# A minibinder for a Janthinobacterium DUF4398 protein

The target was a DUF4398 domain-containing protein from an unclassified Janthinobacterium.

Target sequence: MEKPAPVAEKPAKPVKVIPPPAPVKQTSGLESVITDSLSEASHCMSQRKYDCAIANANAVLRMDTGNRHALDIKRKAKEAQDKALSQIQIE

Starting minibinder: SRRKRQIRQLIELFQNVVNADEDVPARFRRRIRRLLREADAVPDDDVRADIRTLREMIRIIREVEPQLDPDSRRLVRRLIRLIRRLIRLLQ

Structure prediction before any mutation:
Amino acid sequence: MEKPAPVAEKPAKPVKVIPPPAPVKQTSGLESVITDSLSEASHCMSQRKYDCAIANANAVLRMDTGNRHALDIKRKAKEAQDKALSQIQIE
Amino acid sequence: SRRKRQIRQLIELFQNVVNADEDVPARFRRRIRRLLREADAVPDDDVRADIRTLREMIRIIREVEPQLDPDSRRLVRRLIRLIRRLIRLLQ
Repeated sequence: MEKPAPVAEKPAKPVKVIPPPAPVKQTSGLESVITDSLSEASHCMSQRKYDCAIANANAVLRMDTGNRHALDIKRKAKEAQDKALSQIQIE
Repeated sequence: SRRKRQIRQLIELFQNVVNADEDVPARFRRRIRRLLREADAVPDDDVRADIRTLREMIRIIREVEPQLDPDSRRLVRRLIRLIRRLIRLLQ
């Protein structure tokens, strides 16, 4: 039974500022990537860049197949693409 | 000119659909970028070159269509109808 230097588990350095609190456990690099991708998809939507919105939503769906936010972003982006097509007038 | 604006709008919408689909081979993105550059370079008085651009766009759409998801396939079929209408008006 060695106690493998347990240790240096870097004692919590409190610090800086203050804590916040809920220290986010890094159990999920995947959750962080999902959150970042949803934020990027939403940003693309606000810029009316529907291709990047869909690409980022698809990335989320590969990691979390039923993600409702990603599905909603995809649907809205496709509706916006359809609307853009309908607004092209060929006369 | 209105014609040049419409051709650019059609190509950009096609580009957005293809760029959003992760399963489409990269060569199609390159062909569409080249098509857009070539369309922008066509002089305003060269209607025949504009028709060639529109026909090439249809050819690319037909080649990529089997690889698109169902919603994107429906959209590009509508796009083909608009492209054909514009070709008819230019002839």

Every structure and binding outcome here came from computation, and none was measured.

## The helical face around target L85

We began with three replacements in the binder's fourth helix: D71Q, L75A and R85L. D71 had grazed target K78, L75 had rested against target Q81 and L85, and R85 had lain along target I90, hydrogen-bonding to its backbone. The modelled interaction got much weaker. The variant could not be placed reliably, so its contacts were unknown, though alanine would offer far less nonpolar surface than leucine.

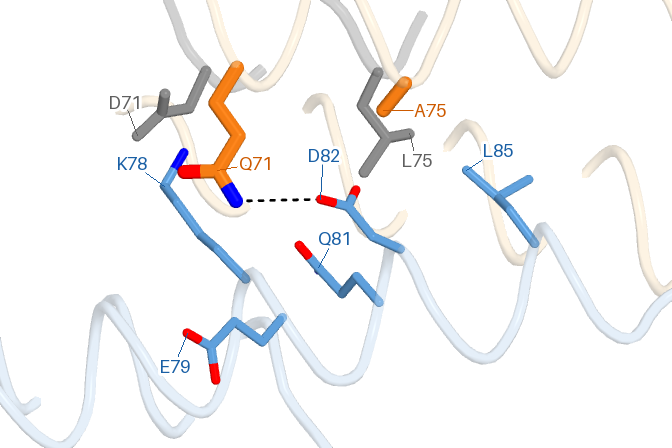
Binder L75A and D71Q near target K78, Q81, D82 and L85, with old side chains gray, new ones orange and target residues blue. Only one of the repeated predictions is pictured each time, with dashes for its possible hydrogen bonds; the text counts only contacts that most of the models share.

Step 2 returned to the starting design for a single replacement in the first helix, L13F. The leucine had touched only target L85. Predicted affinity increased, and this variant became the incumbent, the design to beat. Phenylalanine reached target Q81, A84, L85 and I88, so its broad ring probably covered a largely nonpolar patch that leucine had left partly open.

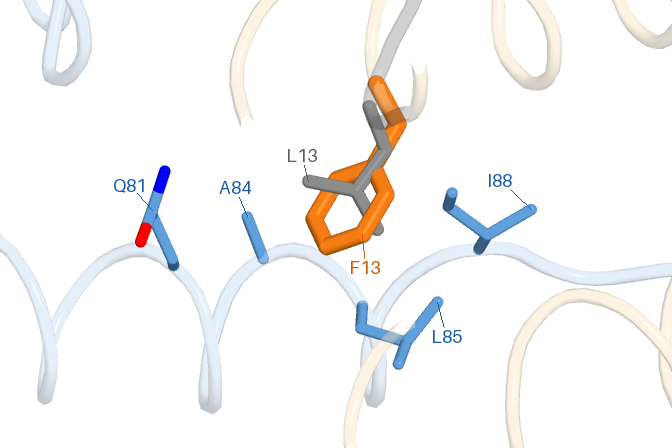
Binder L13F with target Q81, A84, L85 and I88.

Step 3 combined L10A, D71E and L89I. In the incumbent, L10 sat against target I88, D71 formed a salt bridge with target K78, and L89 met target I90 and E91. The result was a far poorer predicted binder. Alanine hardly reached I88, glutamate only brushed K78, and isoleucine kept I90 but lost E91. Binder F13 also slipped off target A84. Any of these losses could have contributed.

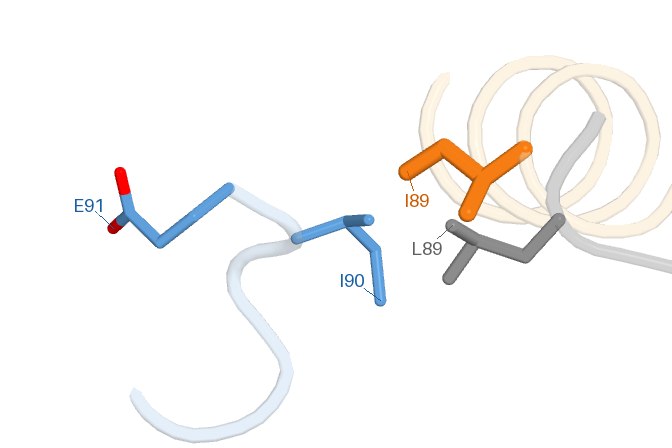
Binder L89I with target I90 and E91.

Next came N16I and L82F. Binder N16 had lain against target D51, and binder L82 against target L85, I88 and I90. The pair was computed to be unfavorable. I16 stayed beside D51, while F82 touched target L85 and S86 but neither isoleucine. The ring may have fitted poorly there, although the salt bridge from binder D71 to target K78 vanished too.

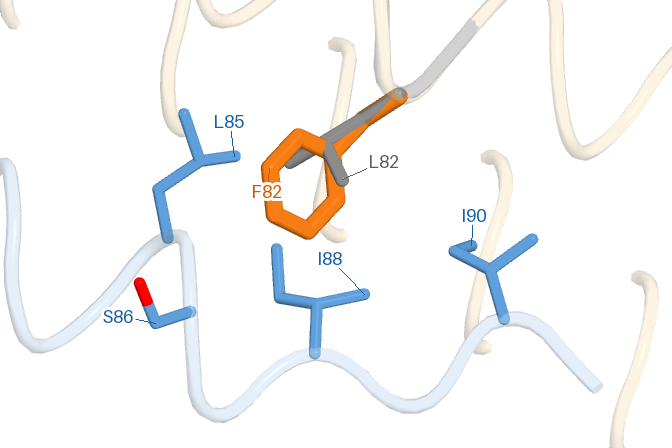
Binder L82F with target L85, S86, I88 and I90, the old binder overlaid on the new pose.

Step 5 brought F13V, N19S and L82V. F13 had spanned target Q81, A84, L85 and I88, N19 had hydrogen-bonded to target D51, and L82 had touched target L85, I88 and I90. Predicted affinity decreased. Both valines fell short of I88, V13 also lost Q81, and serine made no hydrogen bond to D51. The smaller side chains apparently lacked the necessary reach.

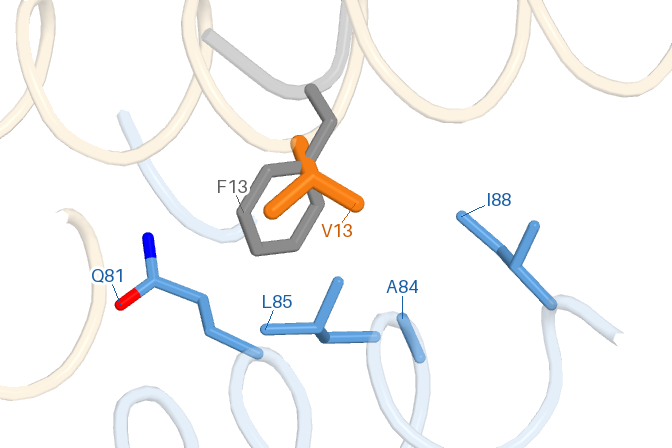
Binder F13V with target Q81, A84, L85 and I88.

## The target's tail and the adjoining helix

In step 6 we had E22K, R85D and L89P. E22, in a binder loop, had paired with target R62. R85 had held target I90 by side chain and backbone, and L89 had touched I90 and E91. Together these were predicted to weaken binding greatly. Lysine put a positive charge near R62, aspartate scarcely met I90, and proline, which tends to disrupt helices, lost steady contact. A new salt bridge from binder R2 to target E91 evidently could not compensate.

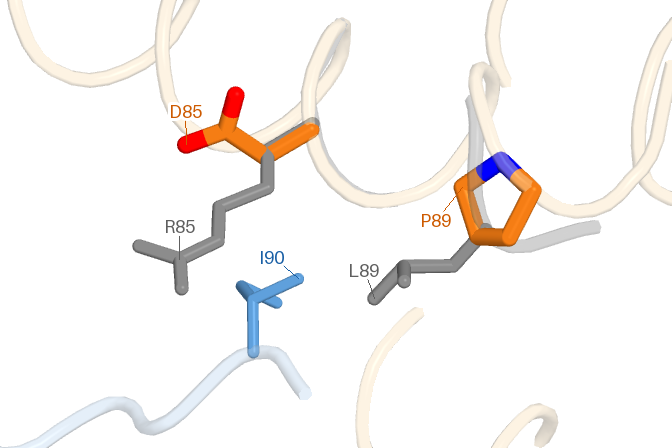
Binder R85D and L89P with target I90, the old binder overlaid on the new pose.

Step 7 tested R78F alone. This binder arginine had formed a salt bridge with target D82, hydrogen-bonded to S86 and leaned on L85. The modelled interaction got weaker. Phenylalanine kept only the L85 contact, which suggested that the polar partners mattered: arginine can lay its stem on a nonpolar neighbor while its charged tip bonds to others.

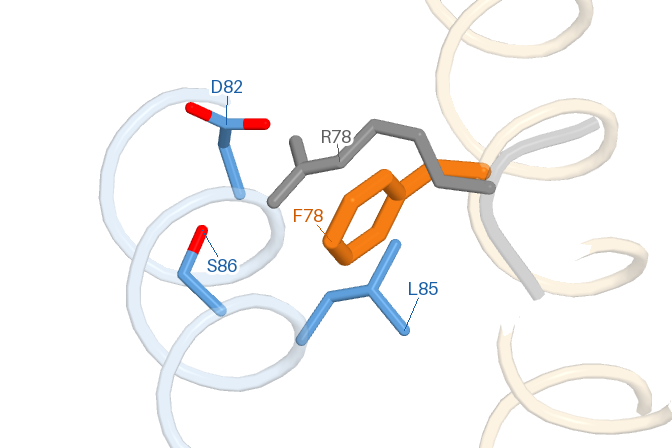
Binder R78F with target D82, L85 and S86.

Step 8 joined Q9L, L10R and L75M. Binder Q9 and L10 had both pressed against target I88, and L75 against target Q81, D82 and L85. This made a poorer predicted binder. Methionine retained leucine's partners, but L9 and R10 only skimmed I88, and binder Q6 and L82 lost target I90. A looser hold on the target's tail was the likeliest explanation.

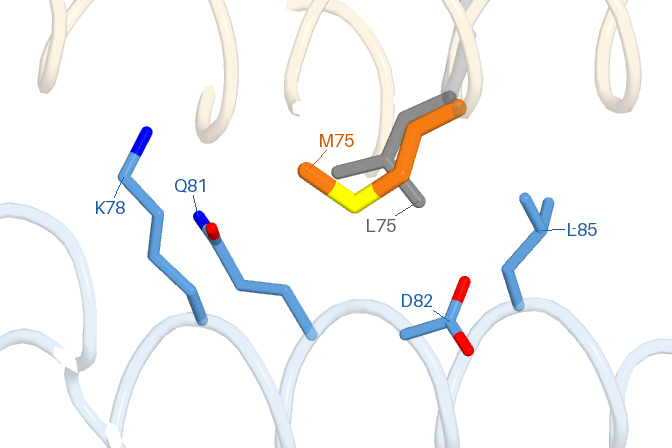
Binder L75M with target K78, Q81, D82 and L85.

Step 9 changed two of those leucines differently, as L10Y and L75I. The first had met target I88, the second target Q81, D82 and L85. Predicted affinity decreased sharply. No trustworthy arrangement of the complex emerged. Tyrosine's bulk or isoleucine's branching near the backbone might have spoiled the fit, but we could not separate the two.

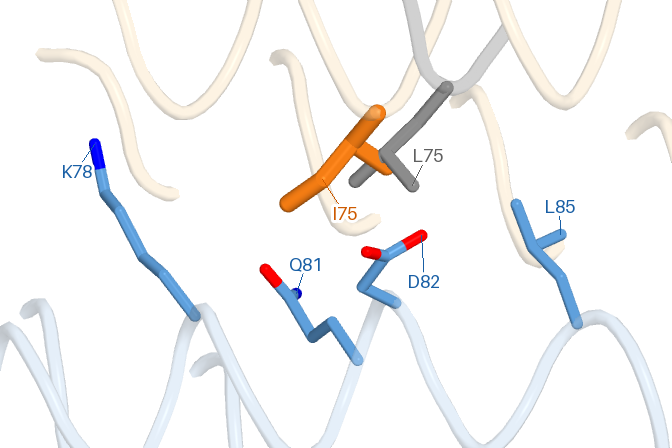
Binder L75I with target K78, Q81, D82 and L85.

Step 10 was L89R, near the binder's C-terminus, where leucine had touched target I90 and E91. The modelled interaction stayed about as strong, and the incumbent was kept. Arginine gave up I90 and formed a salt bridge with E91, plausibly an even trade. Binder F13 lost target A84 here as well, so that contact did not seem essential.

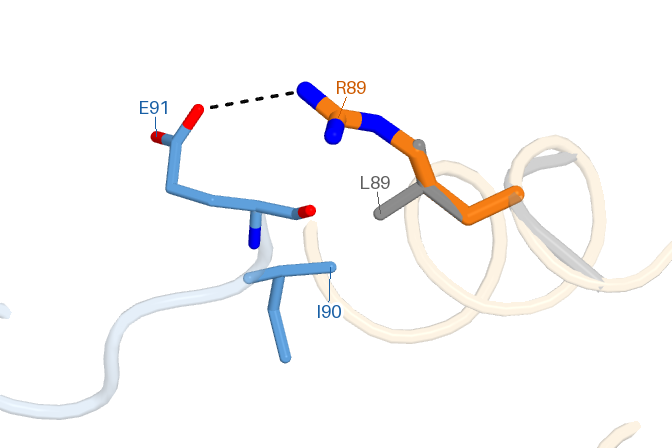
Binder L89R with target I90 and E91, the old binder overlaid on the new pose.

## The margins of the interface and target I88

Step 11 paired E65A, in the binder's third helix, with R74E, in its fourth. Neither original residue had held a lasting contact with the target. The pair was computed to be favorable, and this design, still carrying F13, became the incumbent. Neither new residue made a lasting contact either, so contacts did not explain the gain. Swapping a positive charge for a negative one may have suited the target's lysines, but that was conjecture.

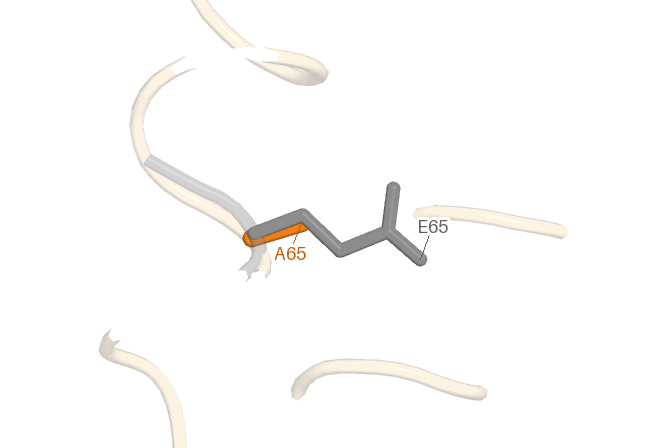
Binder E65A, with no target residue near enough to draw and the old binder overlaid on the new pose.

Step 12 put Q9L and L10Y together, at two binder positions that had both contacted target I88. The modelled interaction became far weaker. Once again there was no dependable placement to inspect. L10Y had now appeared in two such variants, making tyrosine a suspect, although it was never tested alone and Q9L had also been part of an earlier predicted loss.

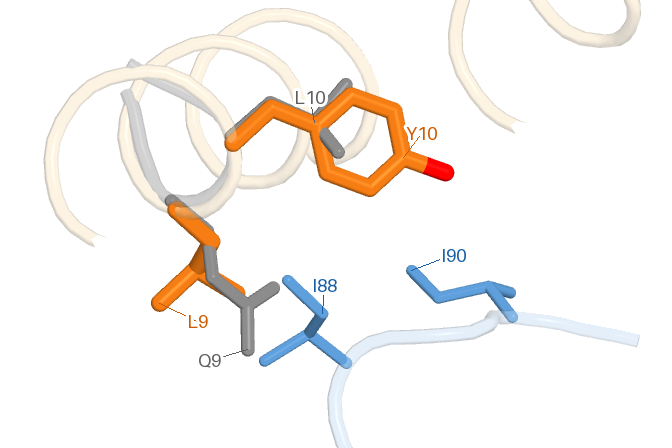
Binder L10Y and Q9L with target I88 and I90.

Step 13 introduced D21Q in a binder loop and I83T in the fourth helix. Neither site had engaged the target consistently. Predicted affinity was essentially unchanged, and the incumbent stood. The new side chains also stayed clear of the target. Binder R85 lost its hydrogen bond to the backbone of target I90, hinting that this bond was dispensable.

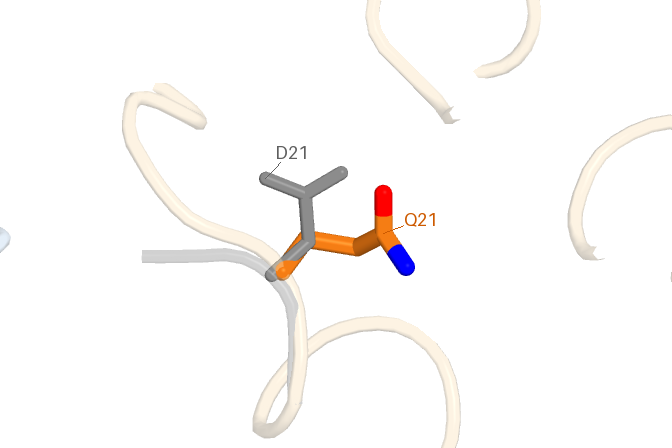
Binder D21Q, with no target residue in range and the old binder overlaid on the new pose.

## Around target R62 and D51

Step 14 made the replacements E22N and R85I. Binder E22 had formed the salt bridge to target R62, and R85 had lain on target I90 while bonding to its backbone. The variant was about as good a predicted binder as the incumbent and was not adopted. Asparagine only brushed target A55 and R62, while isoleucine kept the I90 contact without the hydrogen bond. Neither polar link seemed necessary, unless the two replacements offset each other.

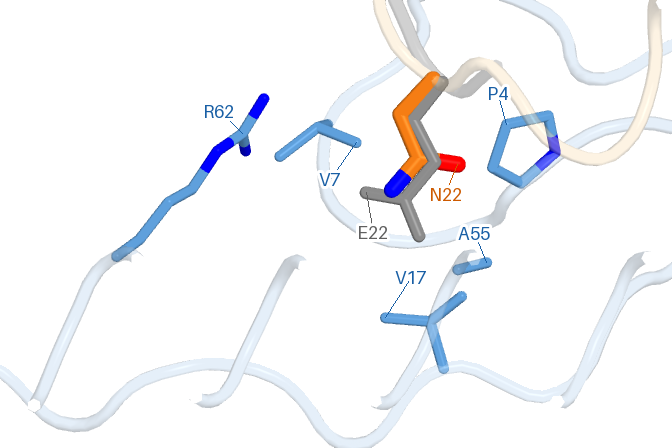
Binder E22N with target residues including A55 and R62, the old binder overlaid on the new pose.

Step 15 grouped N19D, L79Y and R85H. Binder N19 had sat against target D51, L79 against target L85, and R85 against target I90, with its backbone hydrogen bond. These were computed to be strongly unfavorable. Tyrosine and histidine kept their neighbors, though that bond disappeared, and aspartate placed a negative charge close to D51. Since the bond had been lost before at little apparent cost, repulsion was a likelier cause, with tyrosine's bulk another candidate.

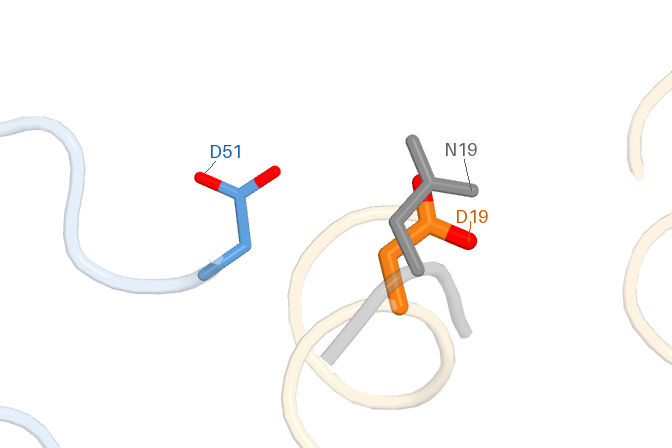
Binder N19D with target D51.

Step 16 combined Q15E and V17A, in the first helix, with D21Q. Of the original residues, only V17 had reached the target, glancing against Q81. The set was predicted to strengthen binding, and all three entered the incumbent.

E15 and Q21 had no persistent partners and A17 only grazed target D51, but the whole binder shifted. Binder D71 gained contact with target I54 and a hydrogen bond to N58, and binder Q6 moved from target I90 to I88. Meanwhile, binder N19 lost target D51 and binder A20 lost I54. The gain probably came from this reseating, which we could not assign to any one replacement.

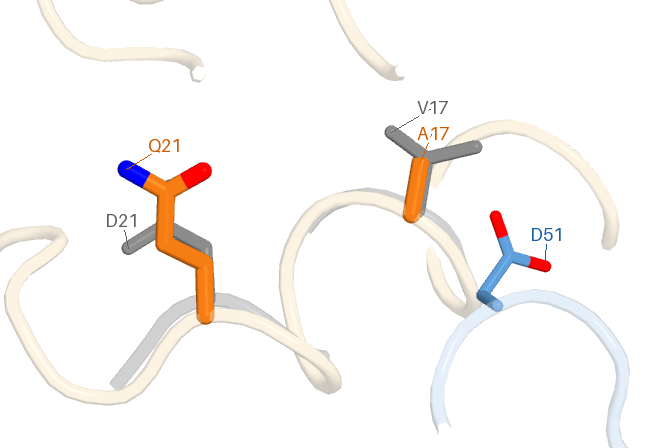
Binder V17A and D21Q with target D51, the old binder overlaid on the new pose.

## A binder loop and the face around target L85

Step 17 was D45S, at a binder loop position with no regular partner on the target. It was computed to be neutral, so the incumbent remained. Serine found no partner either, and losing a charge away from the contact surface apparently mattered little.

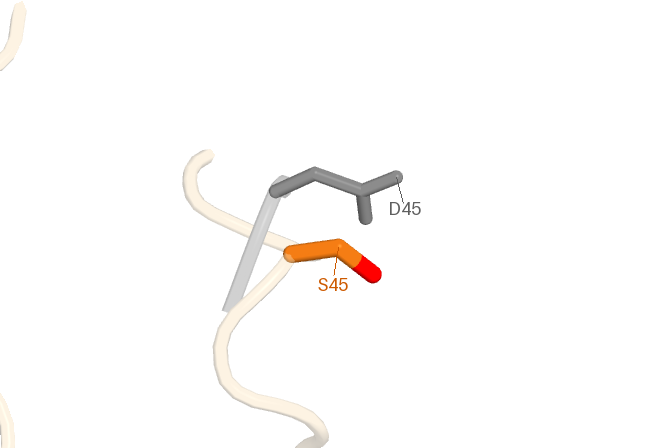
Binder D45S, with no target residue close enough to show.

Step 18 coupled L75D with L82V. Binder L75 had rested on target Q81 and L85, and binder L82 on target I90. Predicted affinity decreased steeply. The model gave no convincing complex. Burying a charge against target L85 would be costly, and valine might have loosened the neighboring contact, but their shares were unknown.

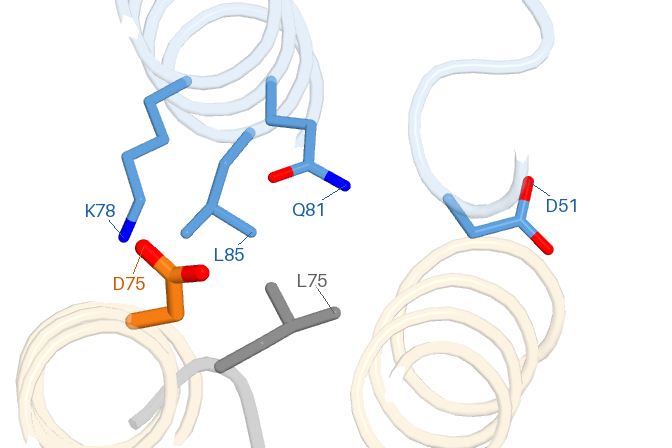
Binder L75D with target D51, K78, Q81 and L85.

## What this target wants

The best design was the incumbent from step 16, a far better predicted binder than the start. It carried L13F, Q15E, V17A, D21Q, E65A and R74E, and its interface was modelled with confidence.

Final design: SRRKRQIRQLIEFFENAVNAQEDVPARFRRRIRRLLREADAVPDDDVRADIRTLREMIRIIREVAPQLDPDSRELVRRLIRLIRRLIRLLQ

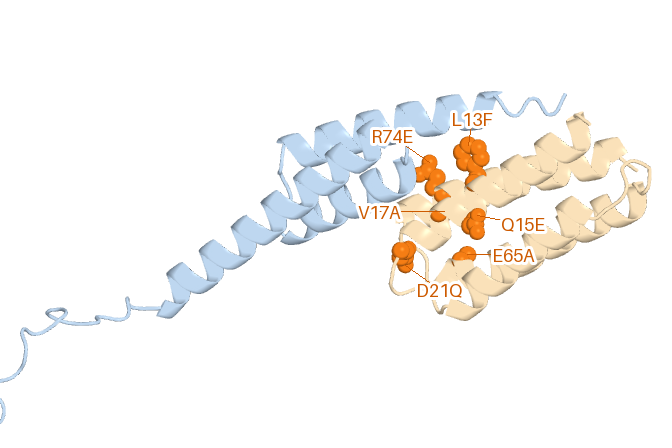
The whole final complex, with the target pale blue, the binder pale orange and side chains that differ from the start as orange spheres.

The predictions favored nonpolar cover for target L85, I88 and I90. Phenylalanine at binder position 13 was the one improvement isolated by a single replacement. Leucine looked safest at binder positions 10, 75 and 82, since every variant changing them lost predicted affinity, though always alongside other replacements. Binder Q6 and Q9 also lined target I88, and L86 lined I90.

Around that core, the predictions favored complementary charge. Binder R78 served target D82 and S86. In the final model, binder D71 paired with target K74 and K78 and hydrogen-bonded to N58, binder E74 now paired with target K78, and binder R2 with target E91. There was more freedom at the edge, where binder position 85 accepted arginine or isoleucine, and position 89 leucine or arginine.

The predictions argued against shrinking or charging the core side chains and against trading binder R78 for a plain aromatic ring. With less certainty, they also disfavored rings at binder positions 10 and 82, proline in the fourth helix, and like charges facing target D51 or R62.